# Fitting an antibody Fv to the acid stress chaperone HdeB

The surface this antibody covers on HdeB, from Escherichia coli O6:H1, is a helical patch of nonpolar and aromatic side chains bordered by more polar loops. Every structure and binding call here is computed, and none is measured.

Target sequence: ANESAKDMTCQEFIDLNPKAMTPVAWWMLHEETVYKGGDTVTLNETDLTQIPKVIEYCKKNPQKNLYTFKNQASNDLPN

Starting Fv: VH: QVQLVQSGAEVKKPGASVKVSCKASGYTFTRYYMHWVRQAPGQGLEWMGYIDPDSGGTNYHQNFKDRVTMTRDTSISTAYMELSRLRSDDTAVYYCARDLLPKFFDQSFDPWGQGTTVTVSS VL: DIVMSQSPSSLSASVGDRVTITCKSSQSLYFAGPGVNELAWYQQKPGKSPKLLIYWADILQSGVPDRFSGSGSGTDFTLTISSLQPEDFATYYCQQFYSGITFGQGTKLEIK

Here is the predicted structure of the unmutated complex.
Amino acid sequence: ANESAKDMTCQEFIDLNPKAMTPVAWWMLHEETVYKGGDTVTLNETDLTQIPKVIEYCKKNPQKNLYTFKNQASNDLPN
Amino acid sequence: QVQLVQSGAEVKKPGASVKVSCKASGYTFTRYYMHWVRQAPGQGLEWMGYIDPDSGGTNYHQNFKDRVTMTRDTSISTAYMELSRLRSDDTAVYYCARDLLPKFFDQSFDPWGQGTTVTVSS
Amino acid sequence: DIVMSQSPSSLSASVGDRVTITCKSSQSLYFAGPGVNELAWYQQKPGKSPKLLIYWADILQSGVPDRFSGSGSGTDFTLTISSLQPEDFATYYCQQFYSGITFGQGTKLEIK
């Protein structure tokens, strides 16, 4: 099947109800694990630091696909 | 504006088939599942299944699996639901309804089509 | 299928009243990964198609008045109308999408 099924744009993401942003970002970050039949992954410390970055990324890049966040070269920000 | 427009009312005899169309506009047709839900007179809502308009893949509720066929024509952004071997208790309003969010996130529905009344009588 | 039970089946209330409608599922609708309950609420007026009010149990759909709110988790959910308006006369349905899709039987709200 075509893997473009999760092709929400960043504009669509930032136009969501703020309460919906975290679950949608979670699905984006964990999509592959869920589809491979792994255990449900609860929100973790990495998710809590990554989700604000997803939001900021999409505010700066409204025409890009949400999933392009995962293509960034590095996410090793200072602690 | 996002809109789903369905074909007009149908009157059928038992044993016949009906095919209802649902034309989508205002959004990218292939990005969202299309669901079909029916409502018998004075009754609640009954989910029948969905189609992925991109692949054509379907998922039918067990109660309809042997009588329903869902298809689409992406060139005209239109989904179809065909129900065969009609019985009098298939008399209902049939709705198409789109997932609120692109595929895999949420299976709540917005928008809904206006409904198509199908009456099955002798 | 997950069974969805609504109560009450019908209800009469006056303009300005606070109204609550409950929905109970036969199993938990909580998906711990994203931390959401996979439940929605719809309003349906006579002769019209359903309208989405609430998704993921407590998120208000765009364009829906803020007198509508949803609450609950797991198996027990509530739709609340904080100050009933004449246009709120309708039948209300809950819907689960945790496993397959099923709807509650509906709650008919009549204005006194």
């Amino acid at each position: 099947a075509n893997e473009s099924a999760k092709d929400m744009t960043c504009q669509e993401f930032i136009d969501l109800n703020p309460k919906a942003m975290t679950p949608v970002a979670w699905w984006m970050l964990h999509e592959e694990t869920v589809y491979k039949g792994g255990d449900t992954v609860t929100l973790n410390e990495t998710d809590l630091t990554q989700i604000p970055k997803v939001i900021e990324y999409c505010k700066k890049n409204p025409q890009k696909n949400l999933y392009t966040f995962k293509n960034q070269a590095s996410n090793d920000l200072p602690n | 504006q996002v809109q789903l427009v369905q074909s007009g009312a149908e009157v059928k005899k038992p044993g016949a088939s009906v095919k209802v169309s649902c034309k989508a506009s205002g959004y990218t047709f292939t990005r969202y599942y299309m669901h079909w839900v029916r409502q018998a007179p004075g009754q609640g809502l009954e989910w029948m299944g969905y189609i992925d308009p991109d692949s054509g893949g379907t998922n039918y509720h067990q109660n309809f699996k042997d009588r329903v066929t869902m298809t689409r024509d992406t060139s005209i952004s239109t989904a179809y639901m065909e129900l065969s071997r009609l019985r009098s208790d298939d008399t209902a309003v049939y709705y198409c309804a789109r997932d609120l969010l692109p595929k895999f996130f949420d299976q709540s529905f917005d928008p809904w089509g206006q409904g198509t009344t199908v009456t099955v009588s002798s | 299928d997950i069974v969805m039970s609504q109560s009450p089946s019908s209800l009469s209330a006056s303009v300005g009243d606070r109204v609550t409608i409950t929905c109970k599922s036969s199993q938990s609708l909580y998906f711990a990964g994203p931390g959401v309950n996979e439940l929605a609420w719809y309003q349906q007026k006579p002769g019209k198609s359903p309208k989405l009010l609430i998704y993921w149990a407590d998120i208000l759909q765009s364009g829906v008045p803020d007198r509508f709110s949803g609450s609950g988790s797991g198996t027990d959910f509530t739709l609340t109308i904080s100050s009933l308006q004449p246009e709120d006369f309708a039948t209300y349905y809950c819907q689960q999408f945790y496993s397959g899709i099923t709807f509650g039987q509906g709650t008919k709200l009549e204005i006194k």

Numbering runs sequentially along each chain and follows no antibody scheme. Binder residues are marked heavy or light; all others belong to the target.

At the outset, heavy Phe105 rests against target Met8, Val24 and Trp27, while heavy Arg31 forms salt bridges with Asp7 and Glu12. The light chain covers the stretch from Asn17 to Trp27. Each variant is built on the baseline, the best design so far, and its mutations carry forward only if it improves on that baseline.

## Variant 1

Once heavy p.Leu101Pro and p.Phe105Ile and light p.Ala32Ser and p.Pro34Lys are introduced, the predicted interaction weakens. No reliable pose emerges. In the baseline, heavy Phe105 and light Pro34 both lie against target Trp27, so removing an aromatic ring and adding a charge may spoil a nonpolar fit, although no single mutation can be blamed.

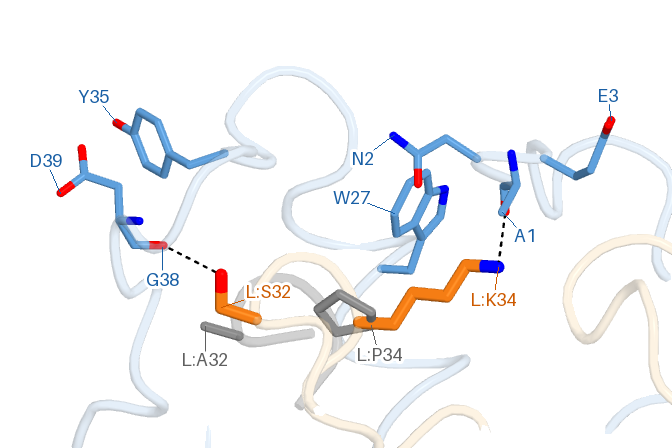
Light p.Pro34Lys and p.Ala32Ser near target Trp27 and Tyr35, with the old binder overlaid on the new pose (old side chains gray, new orange, target residues blue). The close-ups each come from a single predicted structure, whose polar contacts are dashed; the text goes by what most predictions agree on, which may be fewer bonds.

## Variant 2

The variant with heavy p.Phe104Tyr and light p.Gly33Phe, p.Tyr55Phe and p.Ile59Tyr is predicted to be strongly affinity-lowering. Its placement is uncertain. The baseline's light Gly33 hydrogen-bonds through its backbone to target Trp26, and light Ile59 fits against Asn17, Lys19 and Ala20. Large rings may crowd these close approaches.

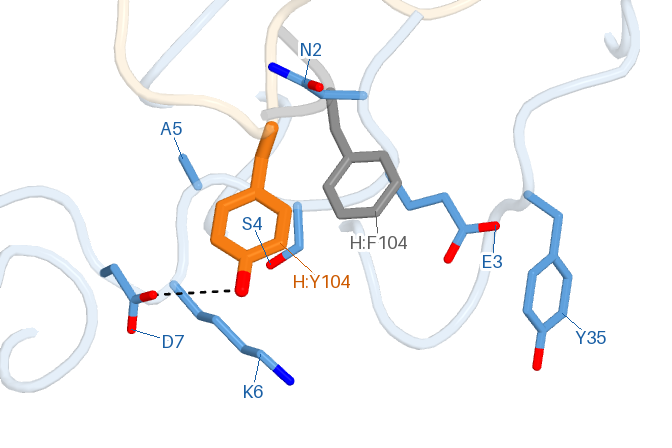
Heavy p.Phe104Tyr with target Ala5, Lys6 and Tyr35.

## Variant 3

Heavy p.Lys103Val and p.Phe104Tyr and light p.Pro34Asp and p.Gln61Glu are evaluated together, and the computed call is highly unfavorable. The binder cannot be placed with confidence. One plausible cost is at light 34, where a carboxylate, expensive to strip of water, replaces a proline lying against target Pro23, Trp26 and Trp27.

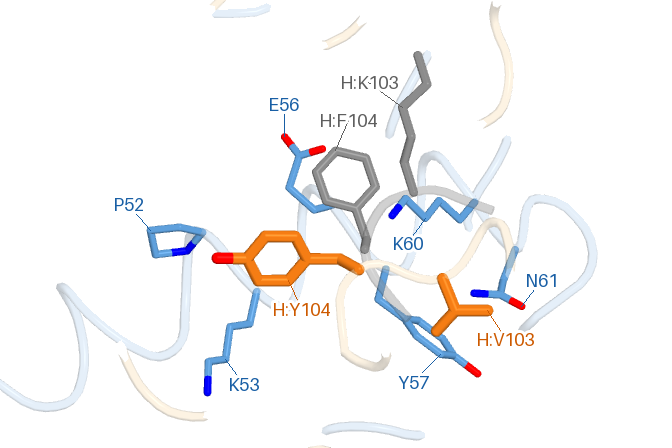
Heavy p.Phe104Tyr and p.Lys103Val near target Lys53, Glu56 and Tyr57, with the old binder overlaid on the new pose.

## Variant 4

Versus the baseline, the variant with heavy p.Lys103Ile and p.Asp106Ala and light p.Tyr30Leu and p.Ala32Ser is predicted to be the stronger binder. Heavy Lys103 lies against target Ala5, whereas its replacement meets Val24 and Trp27, a natural setting for a branched hydrocarbon. The other mutated residues make little or no contact, which suggests, without proving, that the isoleucine matters most.

Elsewhere, heavy Thr30, Tyr33 and Asp52 engage target Lys6, and light Gly33 loses its hydrogen bond to Trp26. All four mutations enter the baseline.

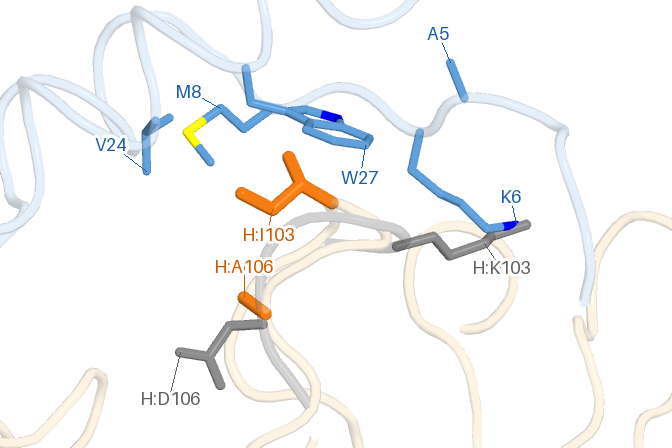
Heavy p.Lys103Ile and p.Asp106Ala with target Ala5, Val24 and Trp27.

## Variant 5

Once heavy p.Arg31His, p.Leu101Val and p.Phe105Leu and light p.Gly33His are introduced, the modelled interaction weakens sharply. With no dependable pose, only the old contacts offer clues. Heavy Phe105 covers target Pro23 and Trp27, heavy Leu101 reaches Leu16, and smaller side chains may leave gaps. Histidine at light 33 may also disturb the backbone pairing with Leu43.

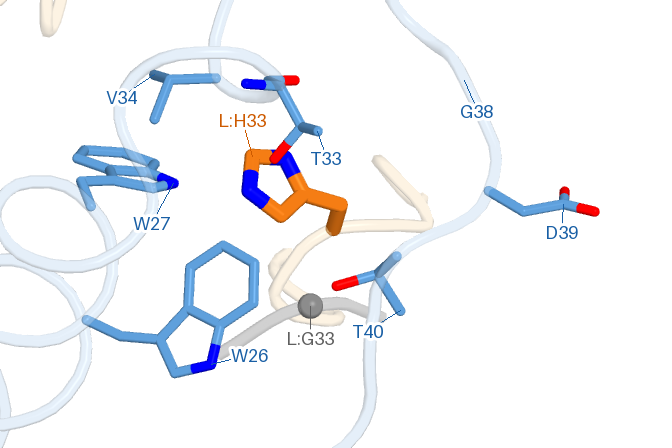
Light p.Gly33His with target Trp26, Trp27 and Thr40.

## Variant 6

Heavy p.Asp99Pro is annotated as slightly affinity-enhancing in the prediction. Neither residue keeps contact with the target, so the effect is presumably indirect, perhaps a stiffening at the base of CDR-H3. Heavy Phe105 gains target Trp26, while heavy Pro102 releases Asp7 and light Phe31 leaves Trp27. The proline is carried forward.

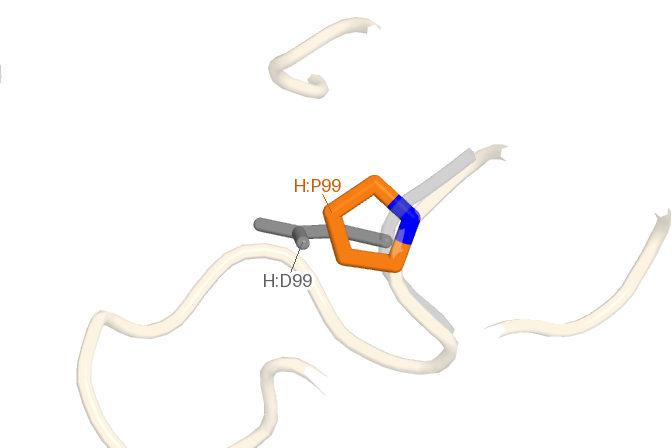
Heavy p.Asp99Pro, with no target residue close enough to draw.

## Variant 7

Heavy p.Ile103Pro is evaluated for its effect on binding, and the computed call is neutral. Proline keeps the contact with target Trp27, and neighboring heavy Pro102 gains Ser4 and Trp27. Another compact, nonpolar residue apparently serves as well here. The baseline retains isoleucine.

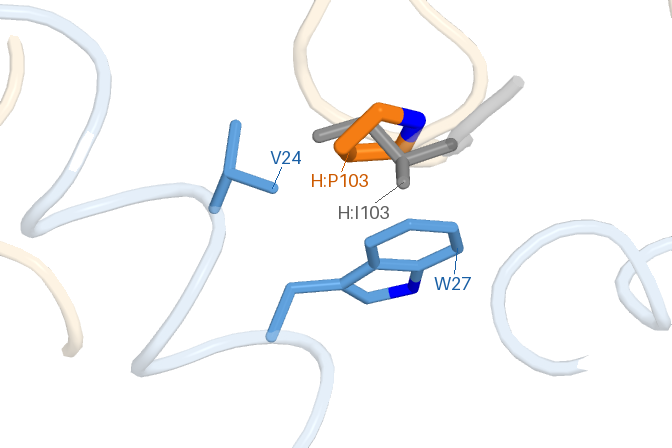
Heavy p.Ile103Pro beside target Val24 and Trp27.

## Variant 8

Versus the baseline, the variant with heavy p.Arg31Asn and p.Ile103Val is expected to bind about equally well. Asparagine gives up the salt bridge to target Glu12 but stays against Asp7 and hydrogen-bonds to its backbone, which may compensate. Valine still reaches Trp27. Neither mutation is kept.

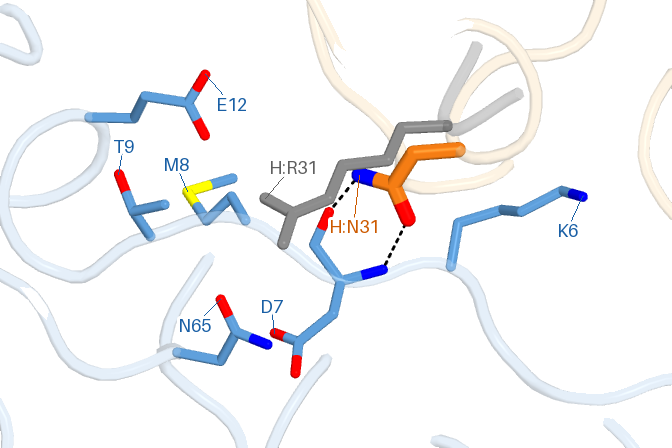
Heavy p.Arg31Asn with target Asp7 and Glu12.

## Variant 9

Once heavy p.Phe105Ile and p.Ala106Phe and light p.Pro34Lys and p.Glu38Phe are introduced, predicted binding weakens greatly. The binder shifts: heavy 105 abandons target Pro23, Trp26 and Trp27 for Tyr35, which heavy Phe106 also contacts. Light 34 slides from Pro23 and Trp26 to Thr22. Light 38 trades a salt bridge with Lys36 for contact with Pro23, Trp27 and Val41, apparently a poor substitute for the original arrangement.

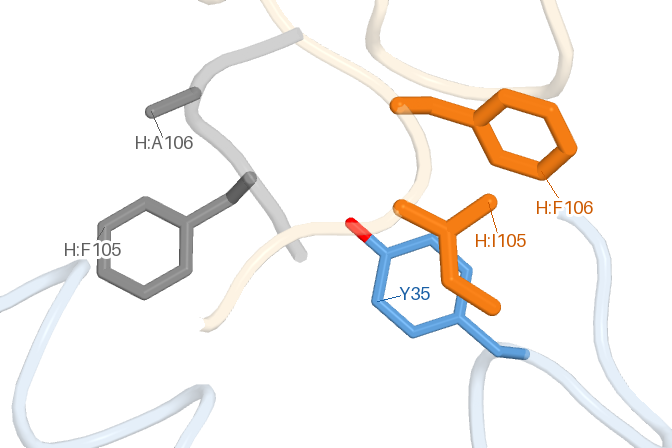
Heavy p.Phe105Ile and p.Ala106Phe near target Tyr35, with the old binder overlaid on the new pose.

## Variant 10

The variant with heavy p.Arg31Leu and light p.Gly33Leu, p.Trp56Gly and p.Phe97Gln is computed to be severely affinity-lowering. No trustworthy complex results. Glycine removes the light-chain ring that covers target Ala20 and Pro23, while leucine at light 33 may strain the backbone that bonds to Leu43. The charge facing Glu12 also disappears, and these effects cannot be separated.

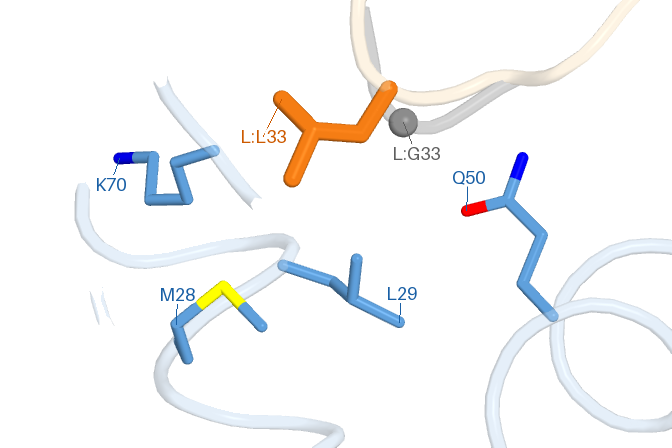
Light p.Gly33Leu near target Met28 and Leu29, with the old binder overlaid on the new pose.

## Variant 11

Heavy p.Ile103Val and light p.Tyr98Arg are evaluated together, and the predicted effect is neutral. Valine again preserves contact with target Trp27. Light 98 loses its backbone hydrogen bond to Lys36, while heavy Tyr33 gains hydrogen bonding to Ser4, possibly an even exchange. The baseline stands.

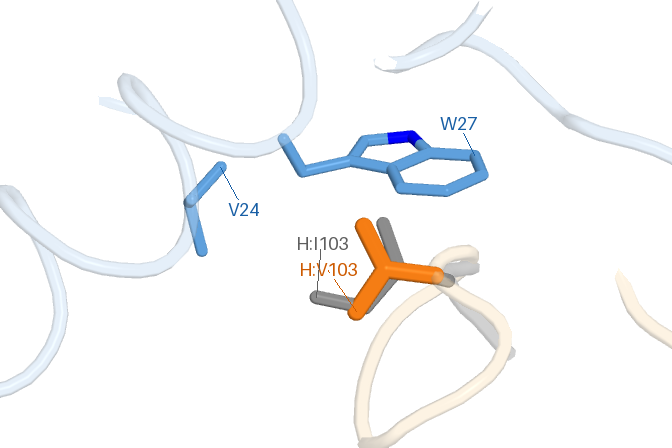
Heavy p.Ile103Val beside target Val24 and Trp27.

## Variant 12

Versus the baseline, light p.Trp56Ile probably gives the weaker binder in the prediction. The broad tryptophan ring spans target Ala20 and Pro23, whereas isoleucine finds no lasting contact, and adjacent light Tyr55 also loses Ala20. This site seems to need size and flatness as well as hydrophobicity. Tryptophan stays.

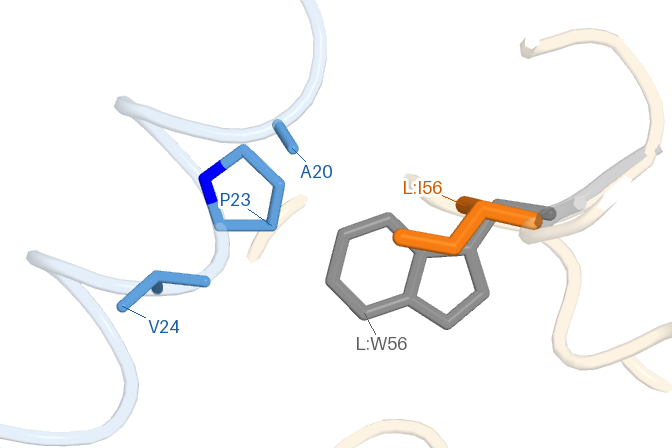
Light p.Trp56Ile with target Ala20, Pro23 and Val24.

## Variant 13

Once heavy p.Thr30Gln and light p.Ser32Arg are introduced, the predicted interaction strengthens slightly. The backbone hydrogen bond from heavy 30 moves from target Lys6 to Asn2. Light Arg32, like the serine before it, only grazes Thr42. These contacts do not clearly explain the gain. Both mutations join the baseline.

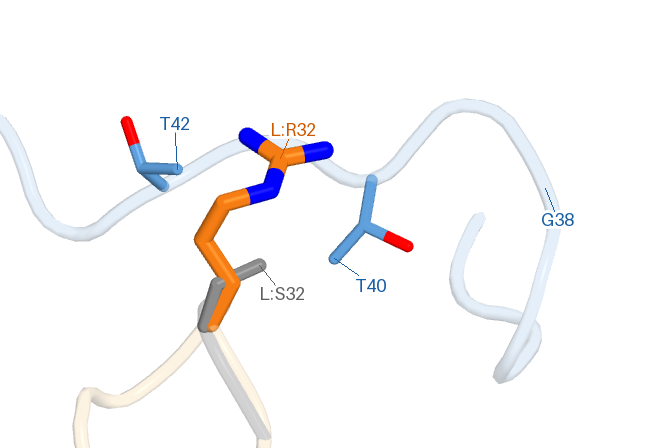
Light p.Ser32Arg with target Gly38, Thr40 and Thr42.

## Variant 14

The variant with light p.Glu38Trp and p.Phe97Gln is annotated as affinity-lowering in the model. Neither position holds the target steadily in this baseline or in the variant, yet the binder moves, separating heavy Ile103 from target Trp27 and heavy Arg31 from Asp7. The mutations may reshape the support beneath the binding loops.

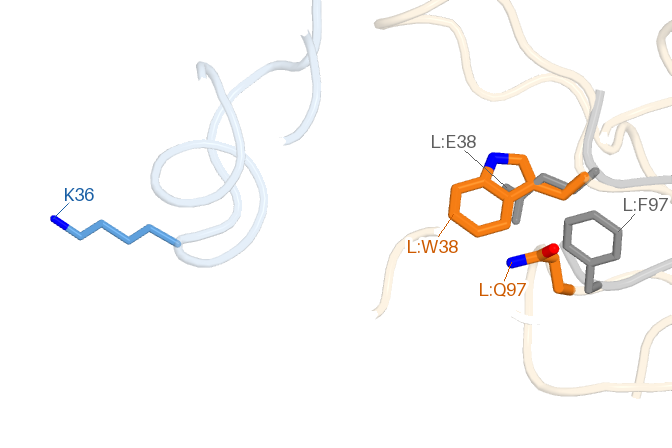
Light p.Glu38Trp and p.Phe97Gln with target Lys36.

## Variant 15

Heavy p.Asp54Leu and light p.Asp58Glu are evaluated, and the computed call is neutral. Heavy 54 loses a glancing contact with target Ala1 and Asn2, and light 58 keeps its charge and still just brushes Lys19. Both seem too peripheral to matter much, and neither mutation is retained.

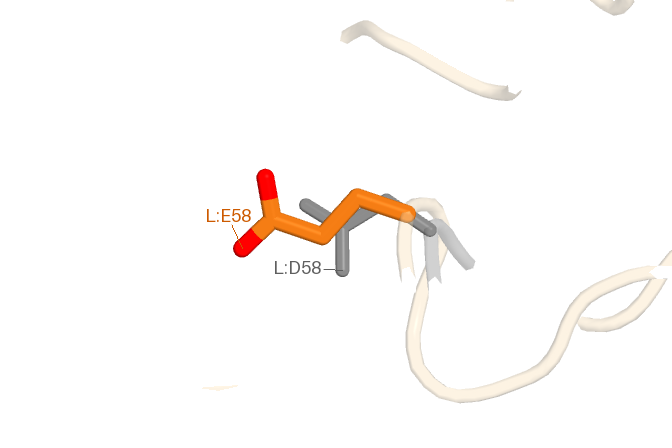
Light p.Asp58Glu, with no target residue near enough to show.

## Variant 16

Versus the baseline, the variant with heavy p.Phe104Trp and light p.Ile59Thr is predicted to be the weaker binder. Tryptophan keeps target Trp27 and Lys36 but loses Val34; threonine keeps Asn17 and Lys19 but loses Ala20. Each gives up a nonpolar partner, so either the bulkier ring or the smaller, more polar threonine could be responsible.

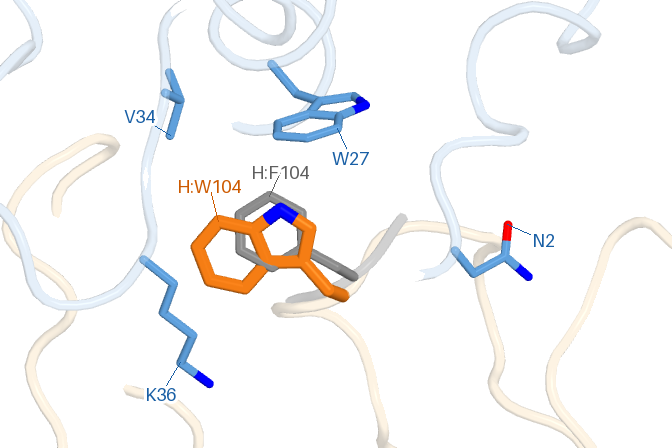
Heavy p.Phe104Trp with target Trp27, Val34 and Lys36.

## Variant 17

Once heavy p.Gln30Thr, p.Asp52Asn and p.Phe105Ile and light p.Phe97Tyr are introduced, modelled binding weakens markedly. The pose changes, and heavy 105 leaves target Pro23, Trp26 and Trp27 for a backbone hydrogen bond to Glu3. Heavy 30 and 52 both release Asn2, while light Tyr97 merely skims Lys36. Loss of the central ring is a plausible cause, though it is not isolated.

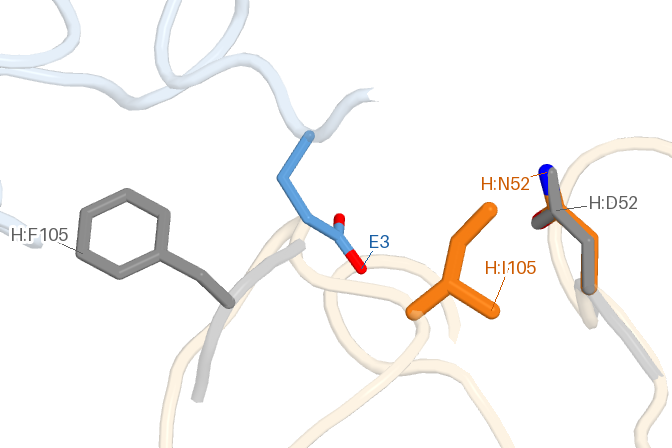
Heavy p.Phe105Ile and p.Asp52Asn near target Glu3, with the old binder overlaid on the new pose.

## Variant 18

The variant with light p.Pro34Ser, p.Val36Ile, p.Glu38Phe and p.Tyr98Arg is predicted to be strongly affinity-lowering. Its position on the target is unresolved. In the baseline, light Pro34 and Val36 meet target Pro23, and the proline also contacts Trp26. Serine may loosen this nonpolar fit, and added bulk at light 36 and 38 may distort the loop.

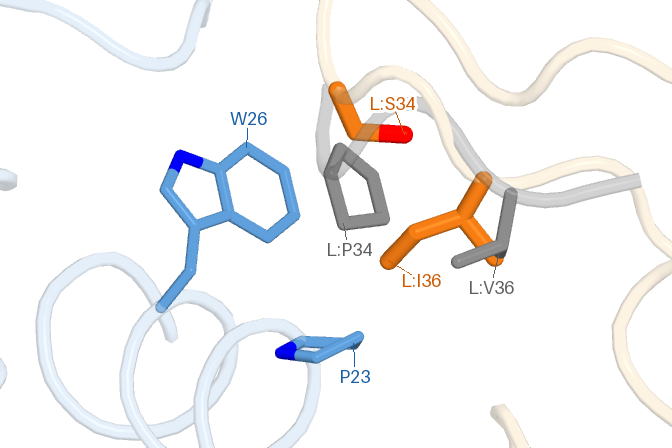
Light p.Pro34Ser and p.Val36Ile with target Pro23 and Trp26.

## The resulting design

The best design is variant 13, which carries heavy p.Thr30Gln, p.Asp99Pro, p.Lys103Ile and p.Asp106Ala with light p.Tyr30Leu and p.Ala32Arg, the last reached by way of serine. It is predicted to bind far better than the starting Fv, and its interface is modelled with moderate confidence.

Final Fv: VH: QVQLVQSGAEVKKPGASVKVSCKASGYTFQRYYMHWVRQAPGQGLEWMGYIDPDSGGTNYHQNFKDRVTMTRDTSISTAYMELSRLRSDDTAVYYCARPLLPIFFAQSFDPWGQGTTVTVSS VL: DIVMSQSPSSLSASVGDRVTITCKSSQSLLFRGPGVNELAWYQQKPGKSPKLLIYWADILQSGVPDRFSGSGSGTDFTLTISSLQPEDFATYYCQQFYSGITFGQGTKLEIK

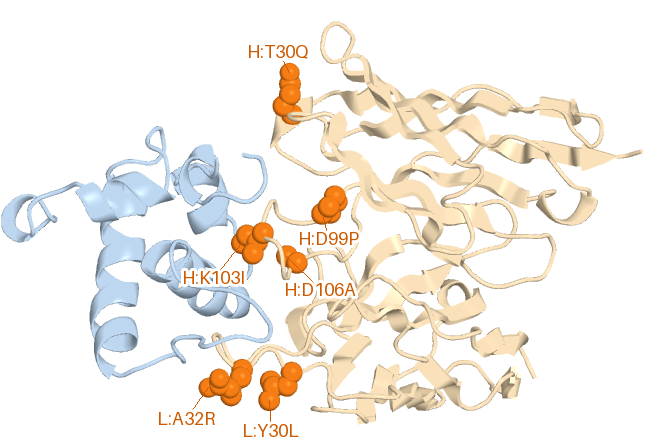
The whole final complex, with the target pale blue, the binder pale orange and the side chains that differ from the start as orange spheres.

## What HdeB wants from a binder

The predictions favor close nonpolar cover of target Pro23, Val24, Trp26 and Trp27. Heavy 103 suits a compact hydrophobic residue against Trp27, with isoleucine, valine and proline faring alike. Phenylalanine is favored at heavy 104 and 105, as are glycine at light 33, whose backbone pairs with Leu43, and proline at light 34. Every variant replacing one of these four residues fares worse, though always in company with other mutations. Toward Ala20, the models probably prefer a broad ring at light 56, accompanied by isoleucine at light 59.

The polar rim appears more forgiving. Heavy Gln30, Arg31, Tyr33 and Asp52 supply hydrogen bonds and charge pairing near the target's N terminus, but partners there can change with little predicted effect. Away from the interface, proline at heavy 99 helps slightly.

The predictions discourage combinations that put an aliphatic residue at heavy 105, a charged or polar residue at light 34, a bulky side chain at light 33 or an aromatic ring at light 38, since these accompany a shifted or uncertain pose.